# Substitutions in a nanobody directed at bacterial dephospho-CoA kinase

The nanobody covered a largely helical surface of bacterial dephospho-CoA kinase, the enzyme that completes coenzyme A synthesis. On this surface, leucine, isoleucine and tryptophan side chains lay among charged residues and short stretches of loop. The starting binder met it mainly through its third complementarity-determining loop (CDR3), supported by CDR1, CDR2 and the framework. All structures and binding outcomes described here were predicted by computation, and none came from an assay.

Target sequence: MSCDMASIPLHSNILSKKCKFCKRSSNWPAGVIGLTGGIASGKSTVGRMLSEQDFPVIDTDRLAKEVVEPGKPALEELVRAFGREILTGNKTLDRRRMLEVILTDADARQLAEKIIHPRVFKRMDQILQHLAASGDNIVIVEVPLLFEAGWQDMFDYVVTVLTHESLCVKRLIKCKEISRDTAYKWIAIQIPQEVKAGRSDYVIHNNAGLDELRIKVNDLAKVLRHL

Starting nanobody sequence: QVQLVETGGGLVQPGGSLRLSCTASGFSFSTSNSHWVRQAPGKGLEWLSSILASNGAISYADSVKGRFTISRDNAKNTLYLQMNSLQPDDTAVYFCARLVVLLASDYLDYWGQGTQVTVSS

In silico complex, binder last:
């Protein structure tokens, strides 16, 4: 598998690819839309609202978890490579332990990525090909850390959800049951939302209630239908 | 054990320069996204700059763009922040931090203890 890519222009400013493995395939829908946002920005809510308007939505975090489930080839390869110490008592991948292993060893990180990433890409490629064959022209792909992972060139269009930092902190404390200090640290070590916005084709500001957000998602949906 | 140690802080006059260093033990900067973050007295954390592990891409906050330069030396396992044209509002504790991401929701964050930078006449 190769990281060379060809971009498919939907607008004059569509970004070019950086890696063949992350490359757009000719068998994909005409518009593959990356949806991202800062931690706790409400990106998944925007994705759900787009799904309610009949846009297919792919959750890359769920795909990544799926490919390493018990019984899957990727988990078996990880165990062969790193030992059974990366398993929980329930025979699932101990993700924190796996992160600790790759923390100190660049070769271990590369090997883990070589085991996991091709399978995530293959699964995503299969889903995109199926959607194109069924007549879906615009597909949403949710990528929480799109820019941090360097995936921006894979998509024909990138949408970023922005939310005031104070709202993100409030949501993190409530939903993740973490301290205020920890929430601020998690936000501070991500690429700032404003930088992500400057690299995006479309921005949704999520600073009010769900009714206002739905209006903004309706506006986005109109734009996406005319790509 | 994973440790990040910042050095190079101190007192400097306005317009002056400092170079901060962050030395890592127990891990390599080349395997993670690396960040400089500061906290001014009575203020929250402010992200300053990052180097991505994936492609080496560098980003800066608007407040420091053009004045600060992030770099790393993988052979010395050290992250640097060159700070020029320092002003009193750059007074803060400066932290290096790293984020290791395997999957979108699976990550570890590590922080140093910080080094004080004071800009005053």
């Amino acid at each position: 598998m190769s990281c060379d890519m060809a971009s498919i222009p939907l607008h004059s400013n569509i970004l070019s690819k950086k890696c063949k493995f992350c490359k757009r395939s000719s068998n994909w829908p005409a518009g593959v839309i990356g949806l991202t946002g800062g931690i706790a920005s409400g990106k998944s809510t925007v994705g759900r609202m787009l799904s309610e308007q009949d846009f297919p939505v792919i959750d890359t975090d769920r795909l990544a978890k799926e490919v390493v489930e018990p019984g899957k080839p990727a988990l078996e390869e990880l165990v062969r490579a790193f030992g059974r110490e990366i398993l929980t008592g329930n025979k699932t991948l101990d993700r924190r332990r796996m992160l600790e292993v790759i923390l100190t060893d660049a070769d271990a990180r590369q090997l883990a990525e070589k085991i996991i990433h091709p399978r995530v890409f293959k699964r995503m490629d299969q889903i995109l090909q199926h959607l194109a064959a069924s007549g879906d022209n615009i597909v949403i792909v949710e990528v929480p850390l799109l820019f941090e992972a360097g995936w921006q060139d894979m998509f024909d269009y990138v949408v970023t959800v922005l939310t005031h930092e104070s709202l993100c902190v409030k949501r993190l404390i409530k939903c993740k049951e973490i301290s205020r200090d920890t929430a601020y640290k998690w936000i501070a070590i991500q690429i700032p939302q404003e930088v992500k916005a400057g690299r995006s084709d479309y921005v949704i500001h999520n600073n009010a209630g769900l009714d206002e957000l739905r209006i903004k998602v309706n506006d986005l949906a109109k734009v996406l239908r005319h790509l | 054990q994973v440790q990040l140690v910042e050095t190079g802080g101190g007192l400097v006059q306005p317009g002056g320069s400092l170079r901060l260093s962050c030395t890592a033990s127990g891990f390599s900067f080349s395997t993670s996204n690396s960040h400089w973050v500061r906290q001014a007295p009575g203020k929250g954390l402010e992200w300053l700059s990052s180097i991505l592990a994936s492609n080496g891409a560098i980003s800066y906050a608007d407040s420091v763009k053009g004045r600060f330069t992030i770099s790393r030396d993988n052979a010395k396992n050290t992250l640097y922040l060159q700070m020029n044209s320092l002003q009193p509002d750059d007074t803060a504790v400066y932290f290096c931090a790293r984020l290791v991401v395997l999957l979108a929701s699976d990550y570890l964050d590590y922080w140093g203890q910080g080094t004080q930078v004071t800009v005053s006449s």

Residues were numbered sequentially along each chain, not by an antibody scheme. Every substitution was made in the binder, and each design was built from and compared with the running best, initially the starting nanobody.

## Leu108Lys

Leu108, in CDR3, rested against target Leu99 and was replaced with lysine. Following Leu108Lys, the binder was predicted to bind far less tightly, and the starting design was retained.

The variant could not be placed on the target with confidence, so its contacts were unknown. A plausible explanation was that a charged amine, which is costly to remove from water, suited this hydrophobic contact poorly.

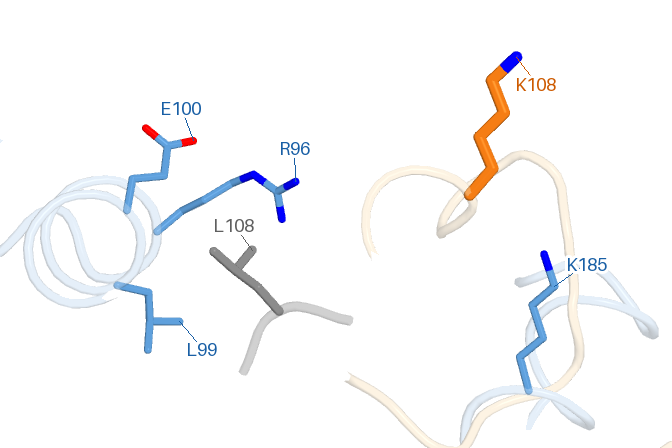
Leu108Lys is laid onto the earlier design's pose, with the old side chain in gray, the new one in orange and target Arg96, Leu99, Glu100 and Lys185 in blue. These views use one predicted model apiece and draw its polar contacts as dashes; the text follows the consensus of the predictions, so the two can differ.

## Asp109Tyr

Asp109, in CDR3, hydrogen-bonded to target Trp186 and touched target Ile189. Predicted affinity for the Asp109Tyr variant stayed about the same, and the substitution was not kept.

Tyrosine preserved both interactions and added packing against target Trp186, while binder Tyr107 lost its contact with that residue. The larger ring may therefore have redistributed packing without improving it.

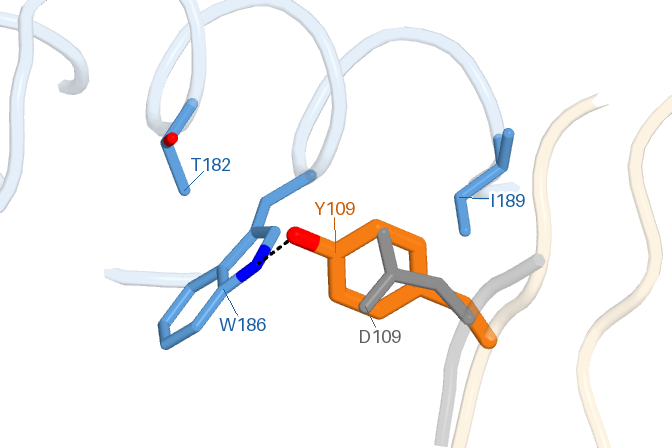
Asp109Tyr is shown with target Thr182, Trp186 and Ile189.

## Thr31Val + Val101Ile

Thr31, in CDR1, hydrogen-bonded to the backbone of target Leu103 and touched target Ala106. Val101, in CDR3, lay against target Leu145. Under Thr31Val + Val101Ile, the modelled interface became stronger, and this design became the running best.

Val31 gave up the hydroxyl's hydrogen bond but still met target Ala106, while Ile101 reached target Glu148 as well as Leu145. Both new residues formed backbone hydrogen bonds to target Arg109. A closer nonpolar fit may have helped, although the two contributions could not be separated.

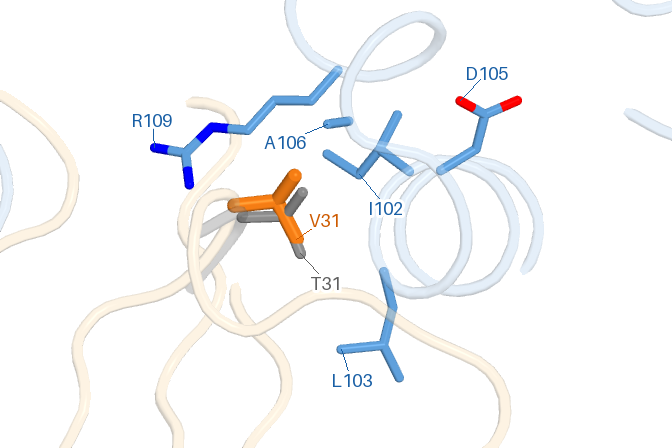
Thr31Val is shown with target Leu103, Ala106 and Arg109.

## Asp106Thr

Asp106, in CDR3, formed a salt bridge with target Arg95. When the Asp106Thr variant was assessed, its computed binding was about as strong as that of the running best, which stayed in place.

Threonine hydrogen-bonded to target Arg95 and packed against both it and target Leu99. These interactions may have offset the lost charge pair, suggesting that a neutral polar partner was sufficient here.

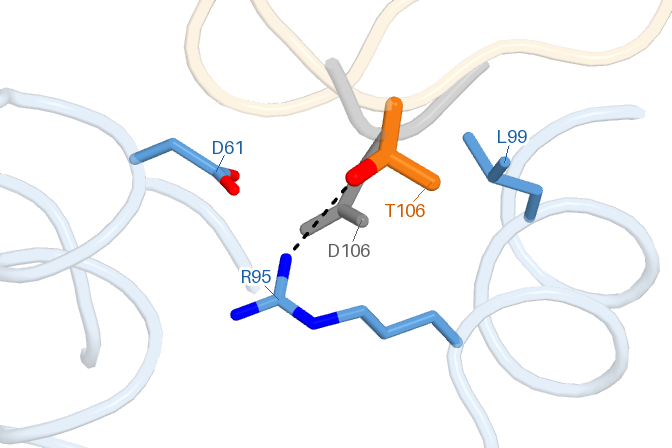
Asp106Thr is shown with target Asp61, Arg95 and Leu99.

## Gly26Gln + Ala97Leu

Gly26, in CDR1, only grazed target Thr104, and Ala97, at the base of CDR3, scarcely reached target Ile189. Grafting Gly26Gln + Ala97Leu onto the running best loosened its predicted grip, and the pair was dropped.

Gln26 remained marginal to the interface. Leu97 packed against target Ile189, but binder His35 lost its packing there. Crowding by leucine or loss of glycine's backbone freedom could have been responsible, but neither was tested alone.

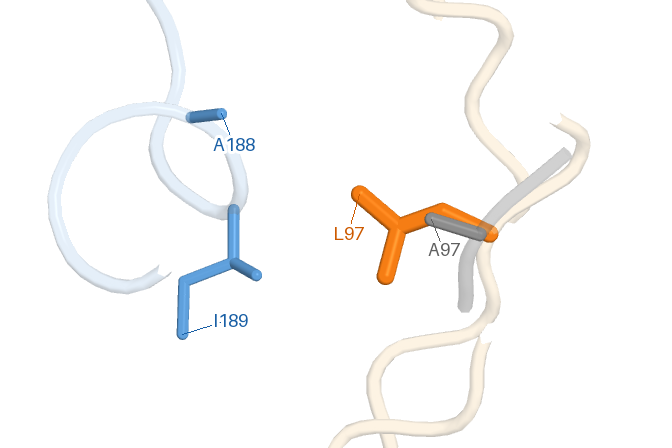
Ala97Leu is shown with target Ala188 and Ile189.

## Tyr107Phe

In the running best, Tyr107 of CDR3 contacted target Leu145. Following Tyr107Phe, which removed only the ring hydroxyl, the binder was expected to bind more tightly, and the substitution was carried forward.

Phe107 settled among target Ile39, Leu145 and Trp186, and binder Asp109 regained an earlier hydrogen bond to that tryptophan. This hydrophobic cluster probably accommodated a plain aromatic ring more easily than one bearing a hydroxyl in need of a polar partner.

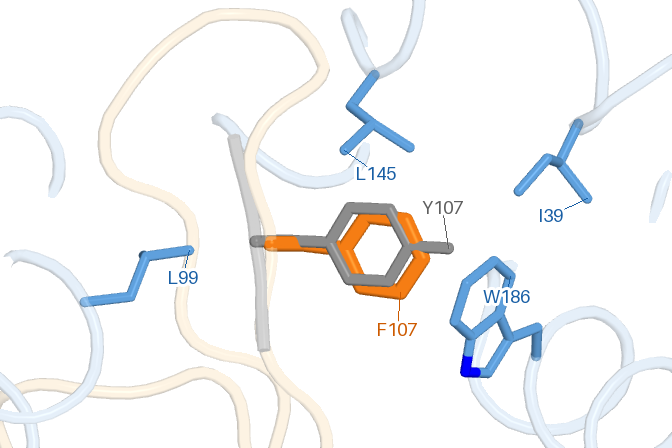
Tyr107Phe is shown with target Ile39, Leu99, Leu145 and Trp186.

## Ser54Leu

Ser54, in CDR2, hydrogen-bonded to the backbone of target Ala149. Predicted affinity for the Ser54Leu variant went down, so serine was retained.

Leucine touched target Gly150, but the hydrogen bond was gone. This stretch of target backbone appeared to suit a small polar side chain better than a bulky hydrocarbon.

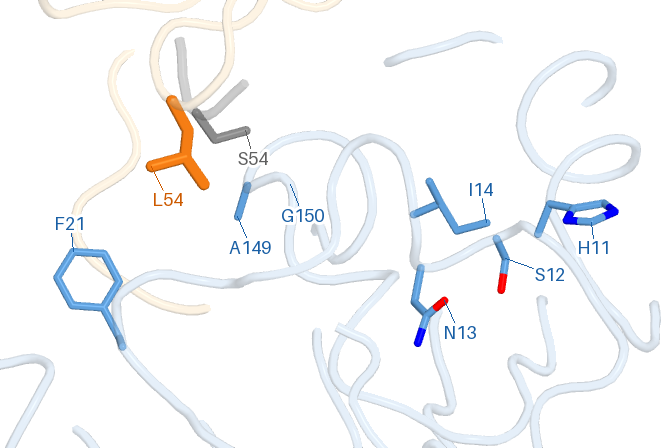
Ser54Leu is shown with nearby target residues, including Ala149 and Gly150.

## Leu102Ile + Phe107Leu

Leu102, in CDR3, nestled among target Met98, Leu99, Ile102 and Ile116, and its backbone hydrogen-bonded to target His117. Phe107 contacted target Ile39, Leu145 and Trp186. Under Leu102Ile + Phe107Leu, the predicted interface became far weaker, and neither substitution was kept.

Binder Ile102 retained only target Leu99 and Ile102, and binder Leu107 only target Trp186. Both replacements were hydrophobic, so shape was the likely problem: isoleucine branches closer to the backbone, and leucine lacks the reach of a phenyl ring. Either could have caused most of the loss.

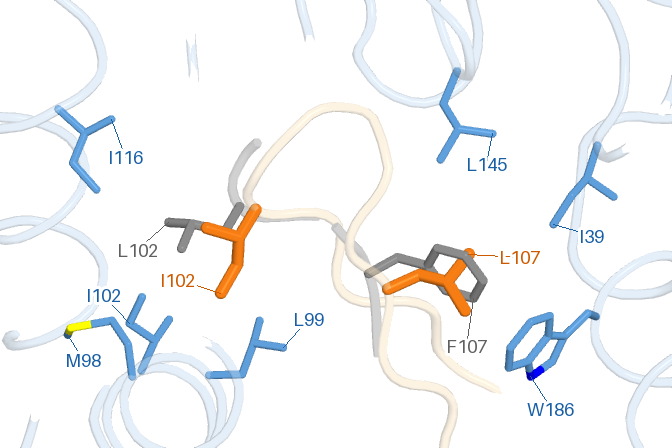
Leu102Ile + Phe107Leu is shown with target Ile39, Met98, Leu99, Ile102, Ile116, Leu145 and Trp186.

## Ala104Pro

Ala104, in CDR3, sat against target Pro144. On assessment, the Ala104Pro variant was predicted to bind about as strongly as the running best, and alanine stayed.

Proline met target Val143 and Trp151 and made a main-chain hydrogen bond with target Leu145. Meanwhile, binder Leu102 exchanged target Met98 and Leu99 for Ala112 and Glu113. The loop seemed to have shifted, with gains and losses roughly cancelling.

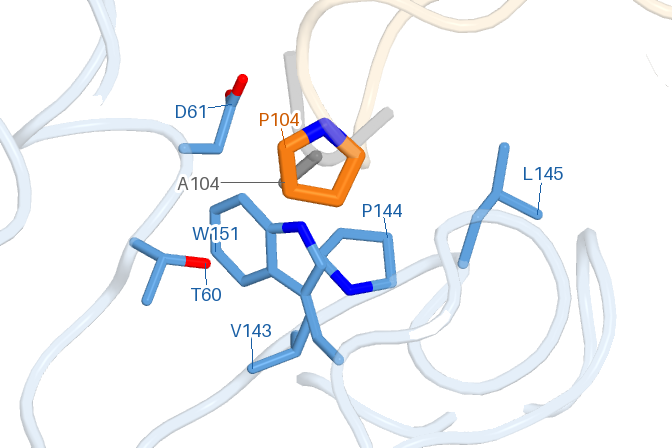
Ala104Pro is shown with target Val143, Pro144, Leu145 and Trp151.

## Ser59Asp + Leu108Met

In the running best, Ser59 of CDR2 made only glancing contact with target Arg199, while Leu108 lay against target Leu99 and Glu100. Adding Ser59Asp + Leu108Met improved the binder's computed grip, and this design became the running best.

Asp59 formed a salt bridge with target Arg199, and Met108 kept the same partners as leucine. The new charge pair offered the more visible explanation, but flexible, uncharged methionine may also have fitted better, and no design isolated either effect.

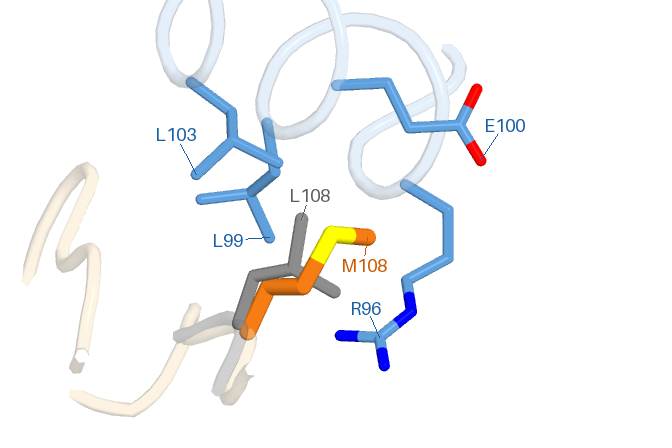
Leu108Met is shown with target Arg96, Leu99, Glu100 and Leu103.

## Gly56Asp

Gly56, in CDR2, had no persistent contact with the target. Predicted affinity for the Gly56Asp variant fell, and glycine was retained.

Aspartate likewise found no lasting partner, and the contacts did not explain the decline. One possibility was that the loop preferred a backbone conformation more accessible to glycine.

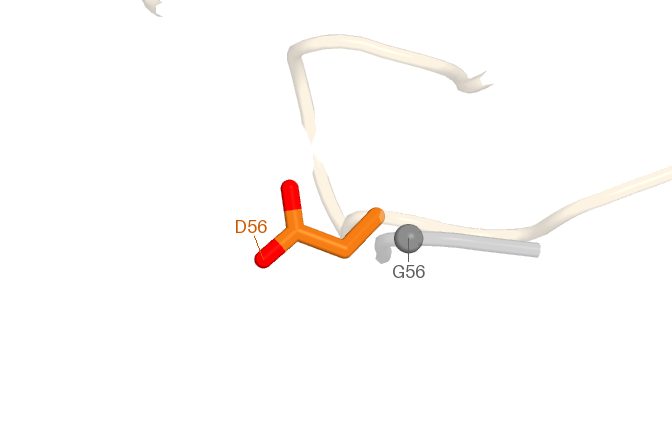
Gly56Asp is shown with no target residue close enough to be drawn.

## Ile101Tyr + Tyr110Leu

Within CDR3, Ile101 contacted target Leu145, Glu148 and Ala149, whereas Tyr110 just brushed target Leu103. Under Ile101Tyr + Tyr110Leu, the modelled interface became weaker, and the pair was set aside.

Leu110 packed more fully against target Leu103. However, Tyr101 did not retain the contact with target Glu148, which also lost its interactions with binder Asn33 and Leu99. The bulky ring may have disturbed this patch, though a cost from Tyr110Leu could not be excluded.

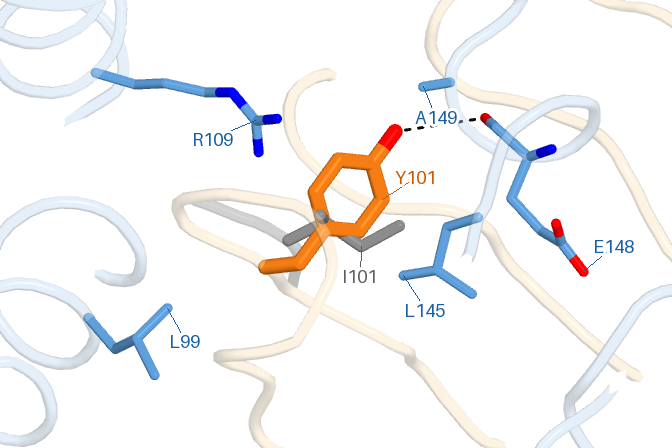
Ile101Tyr is shown with target Leu145, Glu148 and Ala149.

## Ser28Thr + Phe107Tyr

Ser28, in CDR1, had no stable target partner. Phe107 lay among target Ile39, Leu145 and Trp186, with a backbone hydrogen bond to target Arg96. When Ser28Thr + Phe107Tyr was assessed, its computed binding was far weaker than that of the running best, which was retained.

Thr28 gained hydrogen bonds to the backbone of target Leu103 and Thr104, while binder Arg98 lost its hold on that leucine. Tyr107 kept only target Leu145. The restored hydroxyl was a likely cause, given the earlier Tyr107Phe result, but the rearrangement around CDR1 may have contributed.

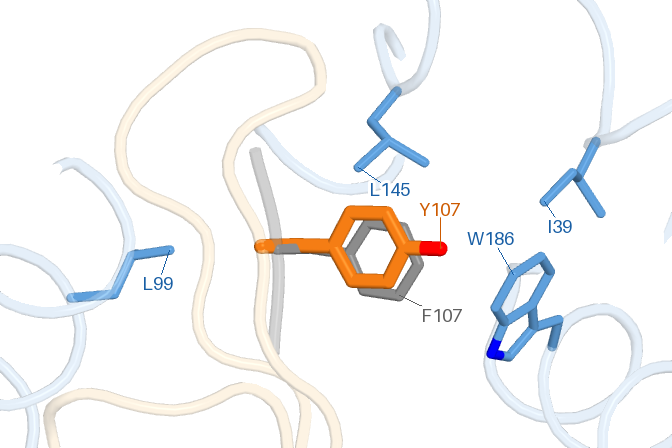
Phe107Tyr is shown with target Ile39, Leu99, Leu145 and Trp186.

## Ile101Val + Phe107Tyr

This design restored two starting residues in place of Ile101, which touched target Leu145, Glu148 and Ala149, and Phe107, which touched target Ile39, Leu145 and Trp186. Grafting Ile101Val + Phe107Tyr onto the running best greatly loosened its predicted grip, and the pair was not kept.

Val101 only skimmed target Arg109 and Ala149, and Tyr107 again held only target Leu145. Poorer packing at these neighbouring sites probably accounted for the loss, in unknown proportions.

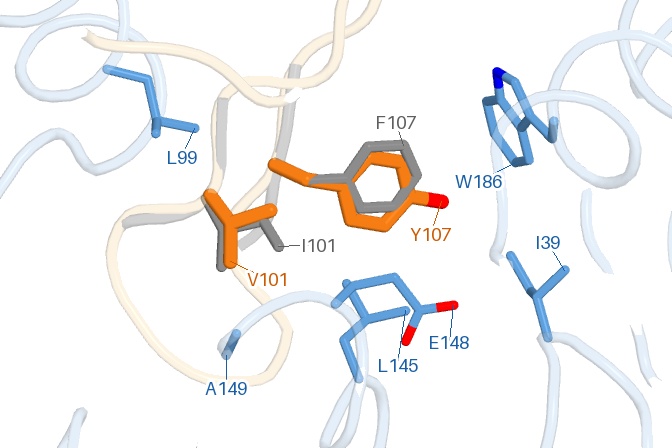
Ile101Val + Phe107Tyr is shown with target Ile39, Leu145, Glu148, Ala149 and Trp186.

## Thr31Val + Ser59Asp + Val101Ile + Tyr107Phe + Leu108Met

The best design overall combined these substitutions. It was predicted to bind far better than the starting nanobody, and its interface was modelled with confidence.

Final nanobody sequence: QVQLVETGGGLVQPGGSLRLSCTASGFSFSVSNSHWVRQAPGKGLEWLSSILASNGAIDYADSVKGRFTISRDNAKNTLYLQMNSLQPDDTAVYFCARLVILLASDFMDYWGQGTQVTVSS

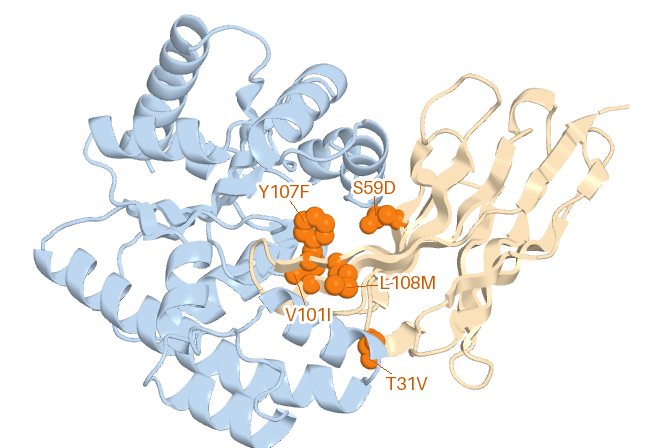
The final complex is shown with the target in pale blue, the binder in pale orange and the side chains that differ from the start as orange spheres.

Against this target, the predictions favored a CDR3 with closely fitting nonpolar side chains. The clearest case was phenylalanine at binder position 107, facing target Ile39, Leu145 and Trp186. Paired substitutions also pointed to isoleucine at 101, beside target Leu145 and Glu148, and leucine at 102, between target Met98 and Ile116. Position 108 accepted leucine or methionine against target Leu99. Outside CDR3, the favored binder had serine at 54 near the target backbone and, on evidence from pairs only, valine at 31 and aspartate at 59 opposite target Arg199. Binder positions 104, 106 and 109 each tolerated the one alternative tried.

The predictions argued against lysine at binder position 108, a ring hydroxyl at 107, a bulky hydrophobic residue at 54 and aspartate in place of Gly56. Less directly, they disfavored reshaping the side chains at 101 and 102 or removing the ring at 107.